# An antibody Fv against a Thermotoga DUF2922 protein

The surface this Fv covers on the DUF2922 domain-containing protein from Thermotoga centres on a β-strand that begins with basic side chains and continues with hydrophobic ones. Neighbouring strands, helical residues and a hydrophobic loop complete the site.

Target sequence: MKRLYMDFYNEAEGKRRRIIVNSPADGLTADQVQTAMQTLLDSKVLEGYAIDRAVIVETNSNEFFDLIH

Starting Fv: VH: EVQLVQSGAEVKKPGASVKVSCKASGYTFTSGSIHWVRQAPGQGLEWIGGIALKVGGIKYRQKFQGRVTMTADTSTSTVYMELSSLRSEDTAVYYCAREPGYDPGGSAGDYIDVWGQGTLVTVSS VL: DVQVTQSPSSLSASVGDRVTITCRSSQSIGDFIQFADLSWYLHKPGKAPQLLIYEISTRASGVPDRFSGSGSGTDFTLTISSLQPEDFATYYCMQDYESSLTFGQGTKVEIK

Predicted complex (target, then binder):
Amino acid sequence: MKRLYMDFYNEAEGKRRRIIVNSPADGLTADQVQTAMQTLLDSKVLEGYAIDRAVIVETNSNEFFDLIH
Amino acid sequence: EVQLVQSGAEVKKPGASVKVSCKASGYTFTSGSIHWVRQAPGQGLEWIGGIALKVGGIKYRQKFQGRVTMTADTSTSTVYMELSSLRSEDTAVYYCAREPGYDPGGSAGDYIDVWGQGTLVTVSS
Amino acid sequence: DVQVTQSPSSLSASVGDRVTITCRSSQSIGDFIQFADLSWYLHKPGKAPQLLIYEISTRASGVPDRFSGSGSGTDFTLTISSLQPEDFATYYCMQDYESSLTFGQGTKVEIK
Repeated sequence: MKRLYMDFYNEAEGKRRRIIVNSPADGLTADQVQTAMQTLLDSKVLEGYAIDRAVIVETNSNEFFDLIH
Repeated sequence: EVQLVQSGAEVKKPGASVKVSCKASGYTFTSGSIHWVRQAPGQGLEWIGGIALKVGGIKYRQKFQGRVTMTADTSTSTVYMELSSLRSEDTAVYYCAREPGYDPGGSAGDYIDVWGQGTLVTVSS
Repeated sequence: DVQVTQSPSSLSASVGDRVTITCRSSQSIGDFIQFADLSWYLHKPGKAPQLLIYEISTRASGVPDRFSGSGSGTDFTLTISSLQPEDFATYYCMQDYESSLTFGQGTKVEIK
């Protein structure tokens, strides 16, 4: 299962906020993600925050089927 | 092991104050935040306020503004919550609770991972 | 300023039942995107609350696989796939917004 984490930082509060995108589109570029994060910064819910980082996290279950040889 | 250990139960009269302590161990005391949360009989969990130890920020729920004071002593790794002008409605179990600091490669730290055992404060005439 | 509304306030269930508890946040940022600052707690009388799920769907260490969290838009769900005797408790969602914590009202899960 694939999730995109978009992390923002508020220097005054010393705090981060994470926004999760479930099942992000294949082939996302860094530029596309950064543009989306900038759009979110224009919203009032992230007032005082700046872009920090973005990462795609993929969780795979390797429960002894193909990888235990 | 991360632990939060609270002071013992208190019985108070209306109009008095109570100061509850919360001693932290097993982690870098200044790396996260300590919150105070209470539960009155028959009620849900209610946030009172919190102290962000790295930046020294303090926030109180508006309902408690003016009656609550939170302080920390880094030399003893202890946080205190003092609630003044007590009323019968302040009878509750009071918990301290840790919000971990941001961990690179880990979580954003926007949750409570460790709770104190609770301190019963009874306010009665 | 964030409001968190939890439902139901109570439910009765039998061991082995599938239980679903919902939490609705007043904060919306889109249909497929959510703030990760929503978590779920279990609370039994005489004990401290216990973290179950953080960042919407991540199980805390030691939490059994029967507990799962999910979310869509402003709606968040805790599911217990097969209720066990130790699962009879009150469950809370919580959202941490700007260092202010908001708990849902709680859901008491009782033996039928």

Every structure and outcome here comes from computational prediction and scoring, and none is measured. Numbering is sequential along each chain. Binder residues are marked heavy or light, and unmarked residues belong to the target.

At the start, CDR-L1 lies along the strand, with backbone hydrogen bonds from light Q34 to I20 and from light A36 to R18. Light F35 rests against R17, I19 and V45, while acidic residues from both chains meet the basic stretch. Each design is compared with the parent sequence, meaning the best one up to that point.

## CDR-L1 along the target strand

Light Q34L/F35W is predicted to bind about as well as the starting Fv, which remains the parent sequence. Leucine keeps the bond to I20, which needs only main-chain atoms. The larger tryptophan ring extends to L46, and light F32 gains a backbone bond with N22, but these additions bring no net advantage.

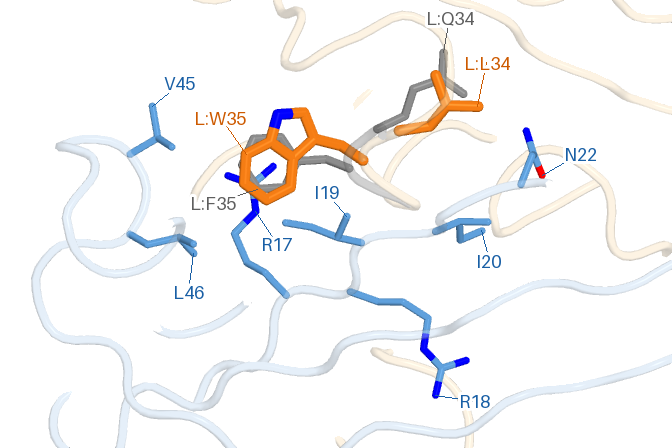
Light Q34L/F35W near R17, I19, I20, V45 and L46, with old side chains in gray, new ones in orange and target residues in blue. The close-ups each come from a single predicted structure, whose polar contacts are dashed; the text follows the consensus of the predictions, so the two can differ.

Light I29F/Q34G is inferior by the score. The complex cannot be modelled with confidence, so its contacts are unknown. Phenylalanine may be too bulky where light I29 lies against I19, or glycine may loosen the backbone that pairs with I20.

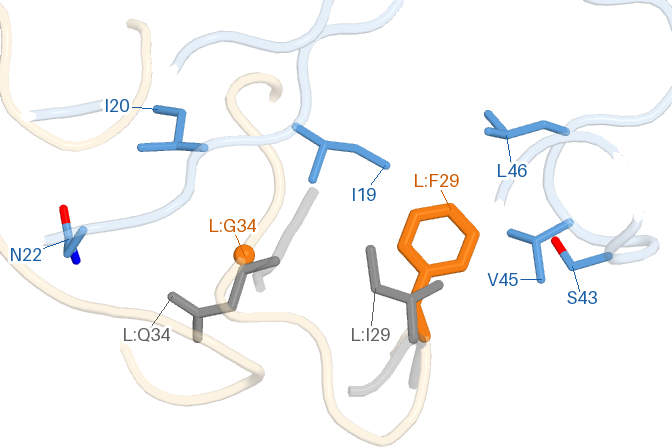
Light I29F/Q34G with target I19, I20, N22, V45 and L46.

With light F32V/Q34S, the score is essentially unchanged, and the parent sequence stays. Valine only grazes I20, V21 and N22, as phenylalanine does, and serine preserves the backbone bond to I20. The aromatic ring at light 32 seems to contribute little.

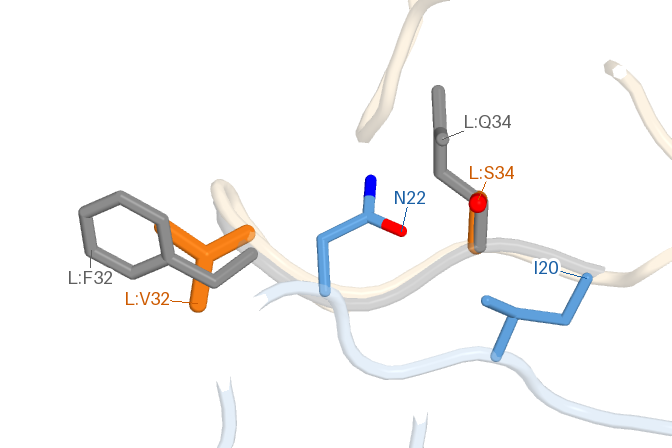
Light F32V/Q34S beside target I20 and N22.

Heavy P104D with light F32Q is predicted to bind far better and becomes the parent sequence. In place of phenylalanine's glancing contact, light Q32 lies against N22 and forms both a backbone pairing and a further hydrogen bond with it. An amide suits asparagine because each can donate and accept hydrogen bonds. Light Q34 adds a bond to the I20 backbone, while heavy G106 releases R18 and light Y97 leaves R17. Heavy 104 has no lasting target contact before or after, so the glutamine is the likelier cause, although the mutations are not tested separately.

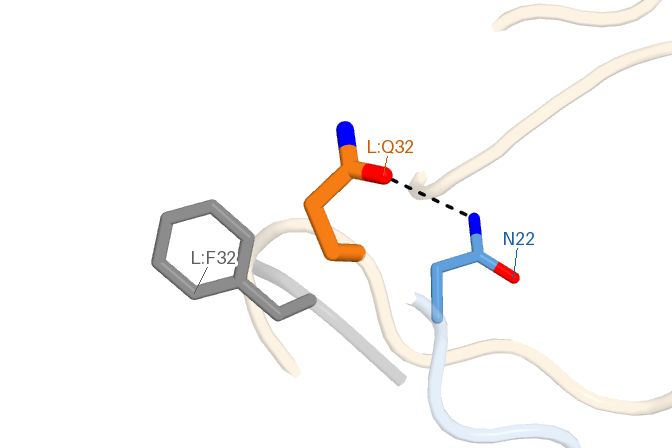
Light F32Q beside target N22.

## Around R17 and the strand backbone

Heavy A52G with light D37I is far inferior by the score to this new parent sequence. No reliable bound structure emerges. Heavy A52 has no regular target contact to lose, whereas light D37 forms a salt bridge with R17 that isoleucine cannot make. Removing the arginine's charge partner is a plausible explanation.

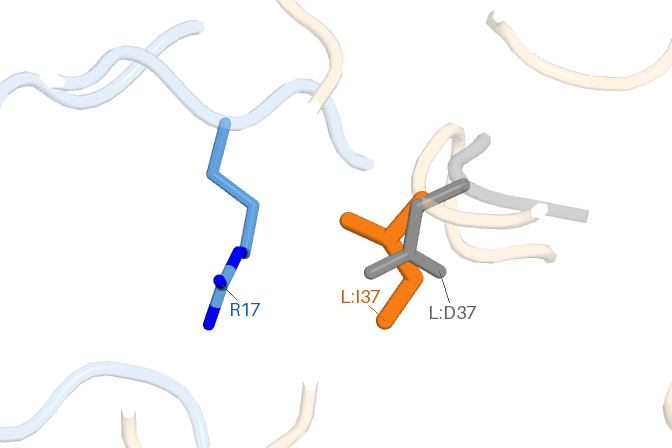
Light D37I beside target R17.

Heavy A108S with light Q32G scores level with the parent sequence and is not kept. The alanine sits against R16, R17 and R18, while serine only brushes R16 and R18. Glycine keeps the backbone pairing with N22 but gives up glutamine's other contacts, and light I33 leaves I19. A new hydrogen bond from light S72 to N22 may compensate.

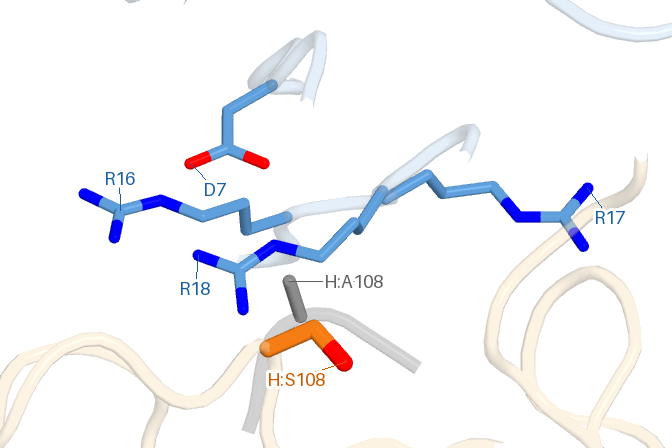
Heavy A108S with target D7, R16, R17 and R18.

The design carrying light F35Y/E98M is predicted to bind much worse. Tyrosine retains R17, I19 and V45 but loses the contact phenylalanine now has with L46, and methionine only skims V45, where the glutamate was packed. The hydrogen bond from light Q32 to N22, the extra bond from light Q34 to I20 and the contact of light I33 with I19 also disappear. A hydroxyl may fit poorly in this hydrophobic patch, though either mutation could be responsible.

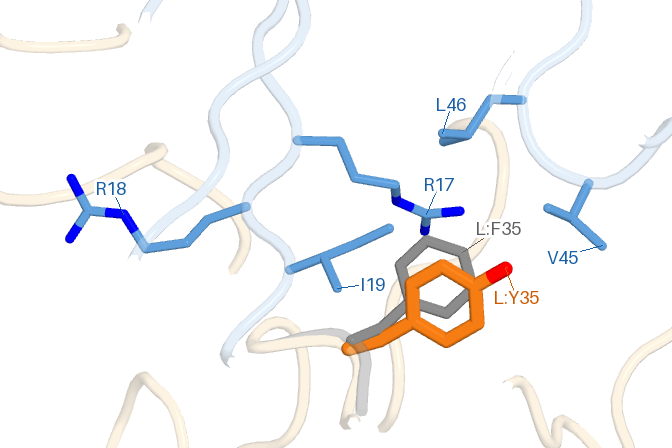
Light F35Y among target R17, I19, V45 and L46.

Light Q34V alone is far inferior by the score. Valine keeps the main-chain pairing with I20 but cannot supply glutamine's additional hydrogen bonds to the I20 backbone and N22. Light Q32 also loses part of its hold on N22, and light I33 parts from I19. Leucine and serine are tolerated in earlier designs, whose parent sequence lacks these extra bonds. Glutamine may therefore matter more once the network exists, and valine's β-branching may add to the cost.

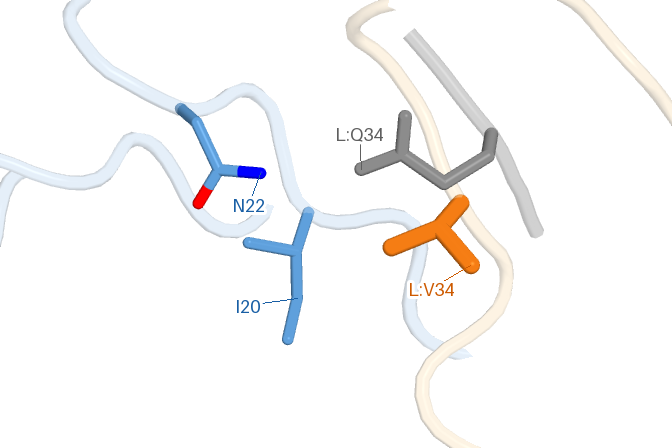
Light Q34V beside target I20 and N22.

For light F35Y/A36G, predicted binding is much worse, and the placement of the Fv is uncertain. In the parent sequence, light A36 pairs with the R18 backbone and nestles against R18 and I20. Glycine removes its methyl group and adds flexibility. Both designs with tyrosine at light 35 fare badly, which casts suspicion on it without isolating it.

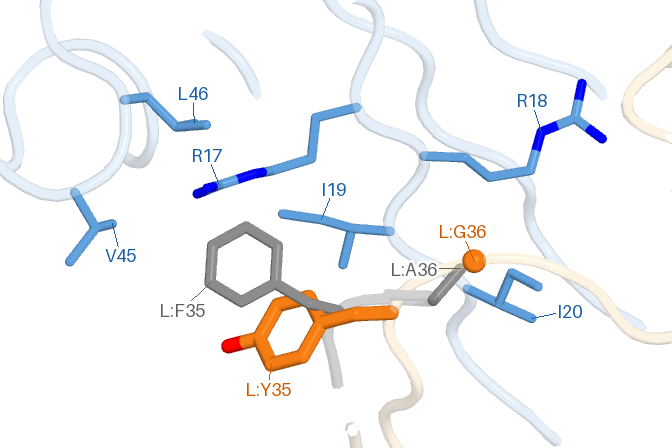
Light F35Y/A36G with target R17 to I20, V45 and L46.

## R16 and the hydrophobic stretch

Heavy Y102D with light I56V leaves predicted binding about the same and is not carried forward. Aspartate stays against R16 and adds a salt bridge, while valine makes fuller contact with I20 than isoleucine does. These gains may be offset in CDR-L1, where light Q34 loses its extra bond to I20 and light F35 loses V45.

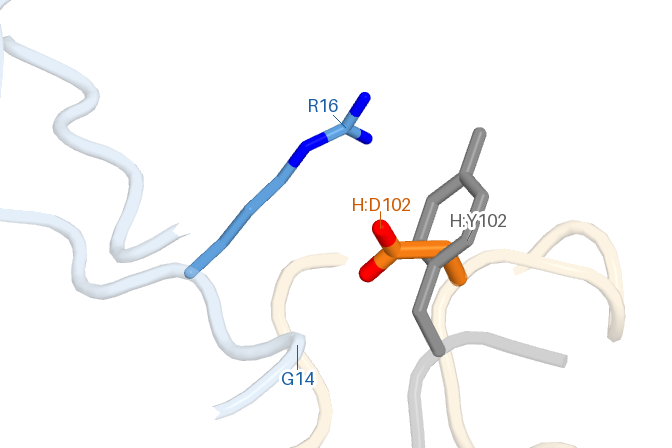
Heavy Y102D near target G14 and R16.

The single mutation light F35I is predicted to bind far worse. Isoleucine reaches R17 and V45 but misses I19 and L46, and light Q32, I33 and Q34 each lose contact with part of the strand. New interactions of heavy A52 with E13 and heavy D110 with R17 do not make up for this. Hydrophobicity alone appears insufficient, and the flat phenyl ring probably both spans the patch and steadies the loop.

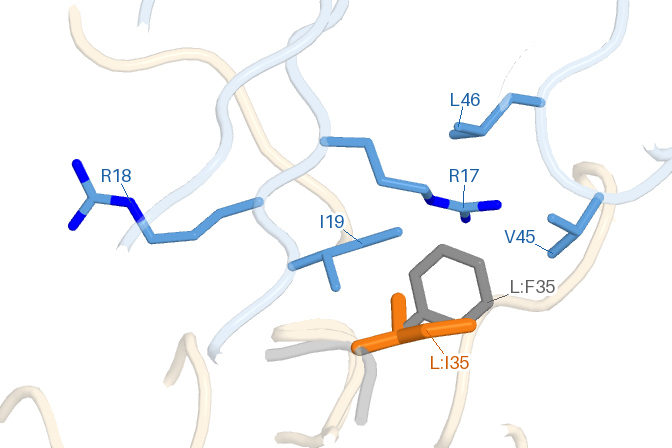
Light F35I among target R17, I19, V45 and L46.

By the score, light Q34I/Y97W is greatly inferior, and it yields no dependable structure. Like valine, isoleucine is β-branched and lacks the amide that bonds to I20 and N22. Tryptophan might also crowd V45, which light Y97 touches in the parent sequence.

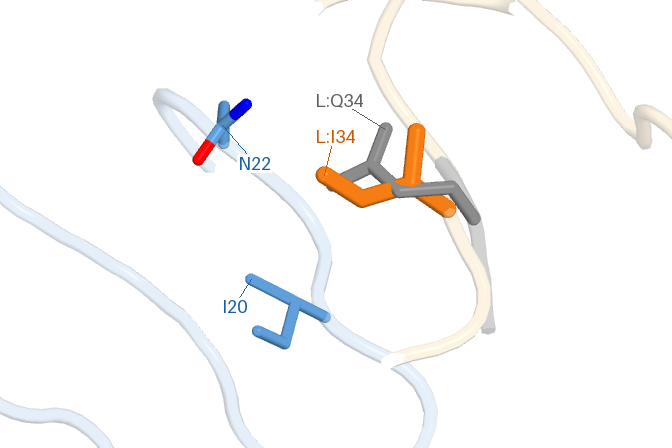
Light Q34I beside target I20 and N22.

## CDR-L2 and the residues around I20

Light S57F is predicted to bind better and joins the parent sequence. Serine makes no consistent contact here, whereas phenylalanine reaches R3 and I20. An aromatic ring can lie against both an arginine and an aliphatic side chain, which likely explains the gain. Elsewhere, heavy Y102 bonds to D52, the heavy S107 backbone bonds to R16, and light E55 settles against R18.

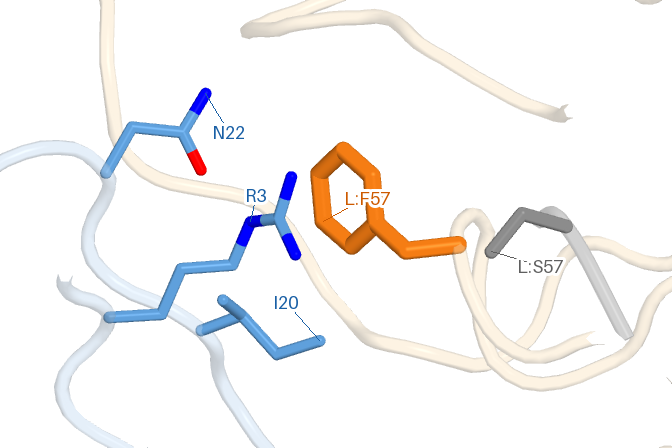
Light S57F with target R3, I20 and N22.

Against that parent sequence, light I33L/F57L is far inferior by the score. Leucine at light 57 keeps R3 but loses I20. Leucine at light 33 still touches I19 and V21, yet its neighbours light Q32 and Q34 lose hydrogen bonds to N22 and I20. Light Q27 gains a bond to R17 and light D96 a salt bridge to K15, apparently too little to offset the missing ring, a shifted loop, or both.

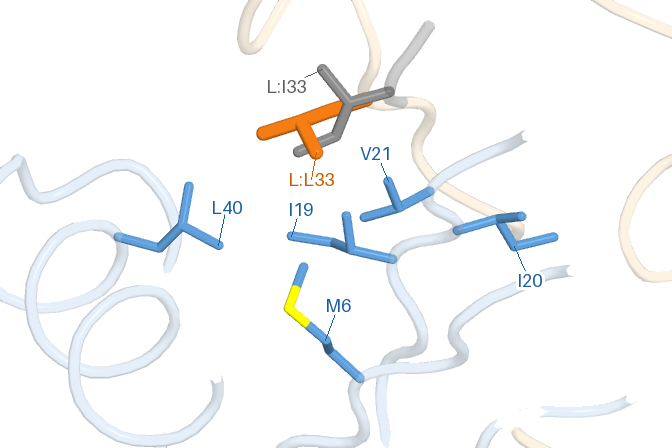
Light I33L among target M6, I19, V21 and L40.

Light I33F/F35Q is predicted to bind much worse. The phenylalanine at light 33 adds M6 to the contacts with I19 and V21, but glutamine at light 35 leaves I19 and V45 and scarcely meets R17 and R18. Light Q32 loses even its backbone pairing with N22. The result is consistent with a need for a nonpolar ring at light 35, though extra bulk at light 33 may contribute.

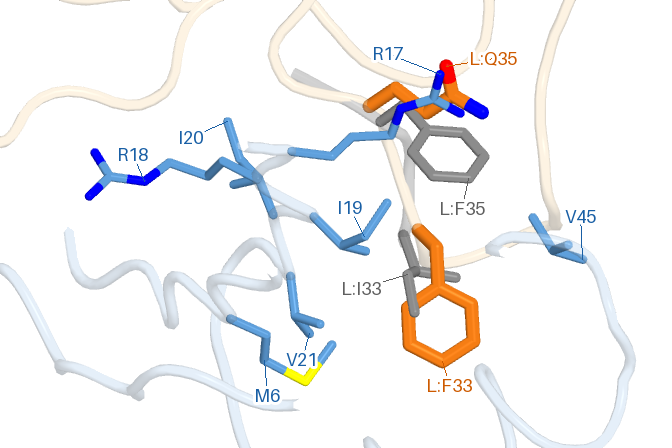
Light I33F/F35Q with target M6, R17, I19, V21 and V45.

## CDR-H3 and the basic stretch

Heavy Y102F with light F57Y is comparable by the score, so the parent sequence stands. Without its hydroxyl, heavy 102 loses the bond to D52 but touches G14 and K15 as well as Y9 and R16. Tyrosine at light 57 keeps R3 and I20 and adds a bond to N22. Either ring seems acceptable at these positions, unless opposing effects cancel.

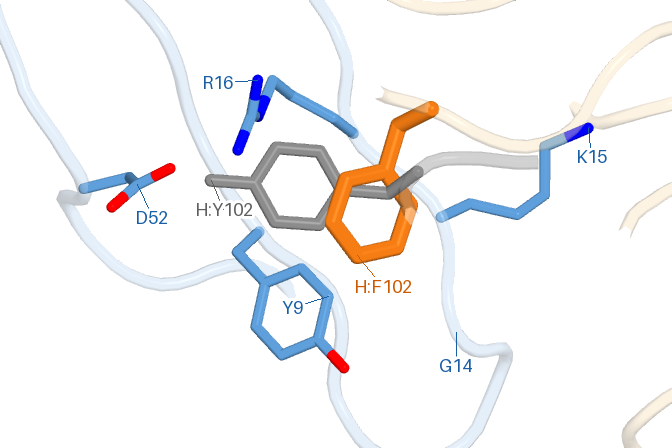
Heavy Y102F with target Y9, G14, K15, R16 and D52.

Heavy D110L with light I33L is predicted to bind worse. The aspartate lies at the fringe of R16, R17 and R18, and its replacement only grazes K15, offering no polar group to this basic stretch. The heavy S107 bond to R16 is lost. Light L33 keeps I19 and V21, but light Q32 again loses a hydrogen bond and packing at N22. That recurrence suggests leucine disturbs CDR-L1, although it is never tested alone.

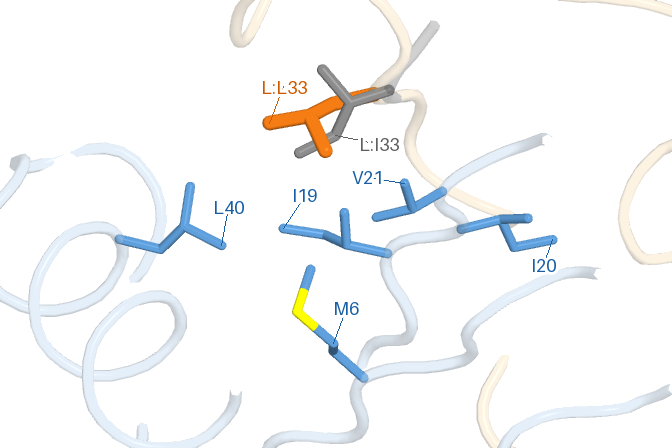
Light I33L beside target M6, I19, I20, V21 and L40.

Heavy E99D/D110N is superior by the score and is kept. The shorter aspartate at heavy 99 gives up the salt bridge to K15, while heavy N110 turns a marginal contact into hydrogen bonds with K15 and the R16 backbone. Unlike a carboxylate, its amide can donate a hydrogen bond, which may help here. Light D96 now pairs with K15, heavy G106 bonds to R18 again and light I33 reaches L40, while the bonds from heavy Y102 to D52 and heavy S107 to R16 disappear. The gain can be credited only to the pair.

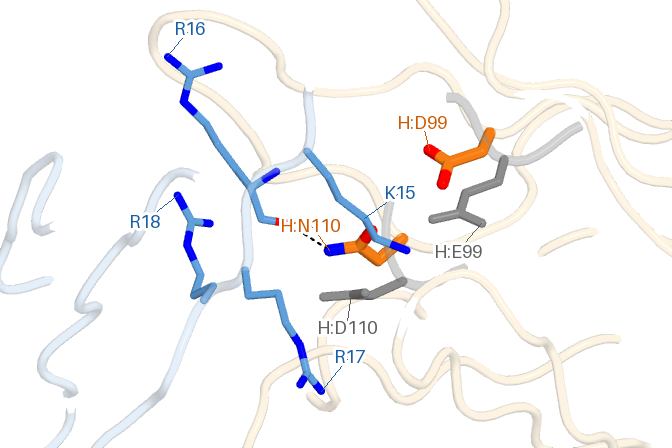
Heavy E99D/D110N with target K15, R16, R17 and R18.

## The whole interface

The highest-ranked design carries heavy E99D/P104D/D110N and light F32Q/S57F. It is predicted to bind far better than the starting Fv, and its interface is modelled with confidence.

Final Fv: VH: EVQLVQSGAEVKKPGASVKVSCKASGYTFTSGSIHWVRQAPGQGLEWIGGIALKVGGIKYRQKFQGRVTMTADTSTSTVYMELSSLRSEDTAVYYCARDPGYDDGGSAGNYIDVWGQGTLVTVSS VL: DVQVTQSPSSLSASVGDRVTITCRSSQSIGDQIQFADLSWYLHKPGKAPQLLIYEIFTRASGVPDRFSGSGSGTDFTLTISSLQPEDFATYYCMQDYESSLTFGQGTKVEIK

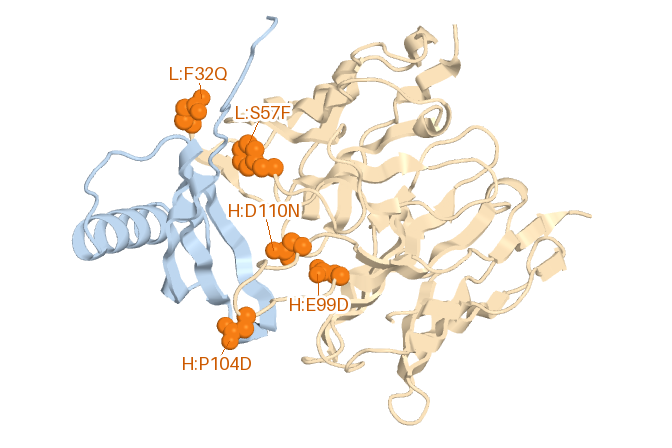
The final complex, with the target in pale blue, the binder in pale orange and side chains that differ from the start as orange spheres.

The predictions favor a binder that pairs with the target strand through the backbone of light 32, 34 and 36, at N22, I20 and R18 respectively. Glutamines at light 32 and 34 reinforce this pairing, although glycine at light 32 is tolerated in one combination. The hydrophobic surface is best served by isoleucine at light 29 and 33, alanine at light 36 and an aromatic ring at light 57 over R3 and I20. Light 35 favors phenylalanine, with tryptophan tolerated in an early pair.

Along the basic stretch, the preferred arrangement places light D96, D37 and E55 against K15, R17 and R18, with an amide at heavy 110 alongside aspartate at heavy 99. Heavy 102 appears permissive.

The clearest things to avoid are a β-branched hydrophobic residue at light 34 and loss of the ring at light 35. Paired mutations also argue, less directly, against tyrosine at light 35, glycine at light 34 or 36, replacing light I33, and putting hydrophobic residues at light 37 or heavy 110.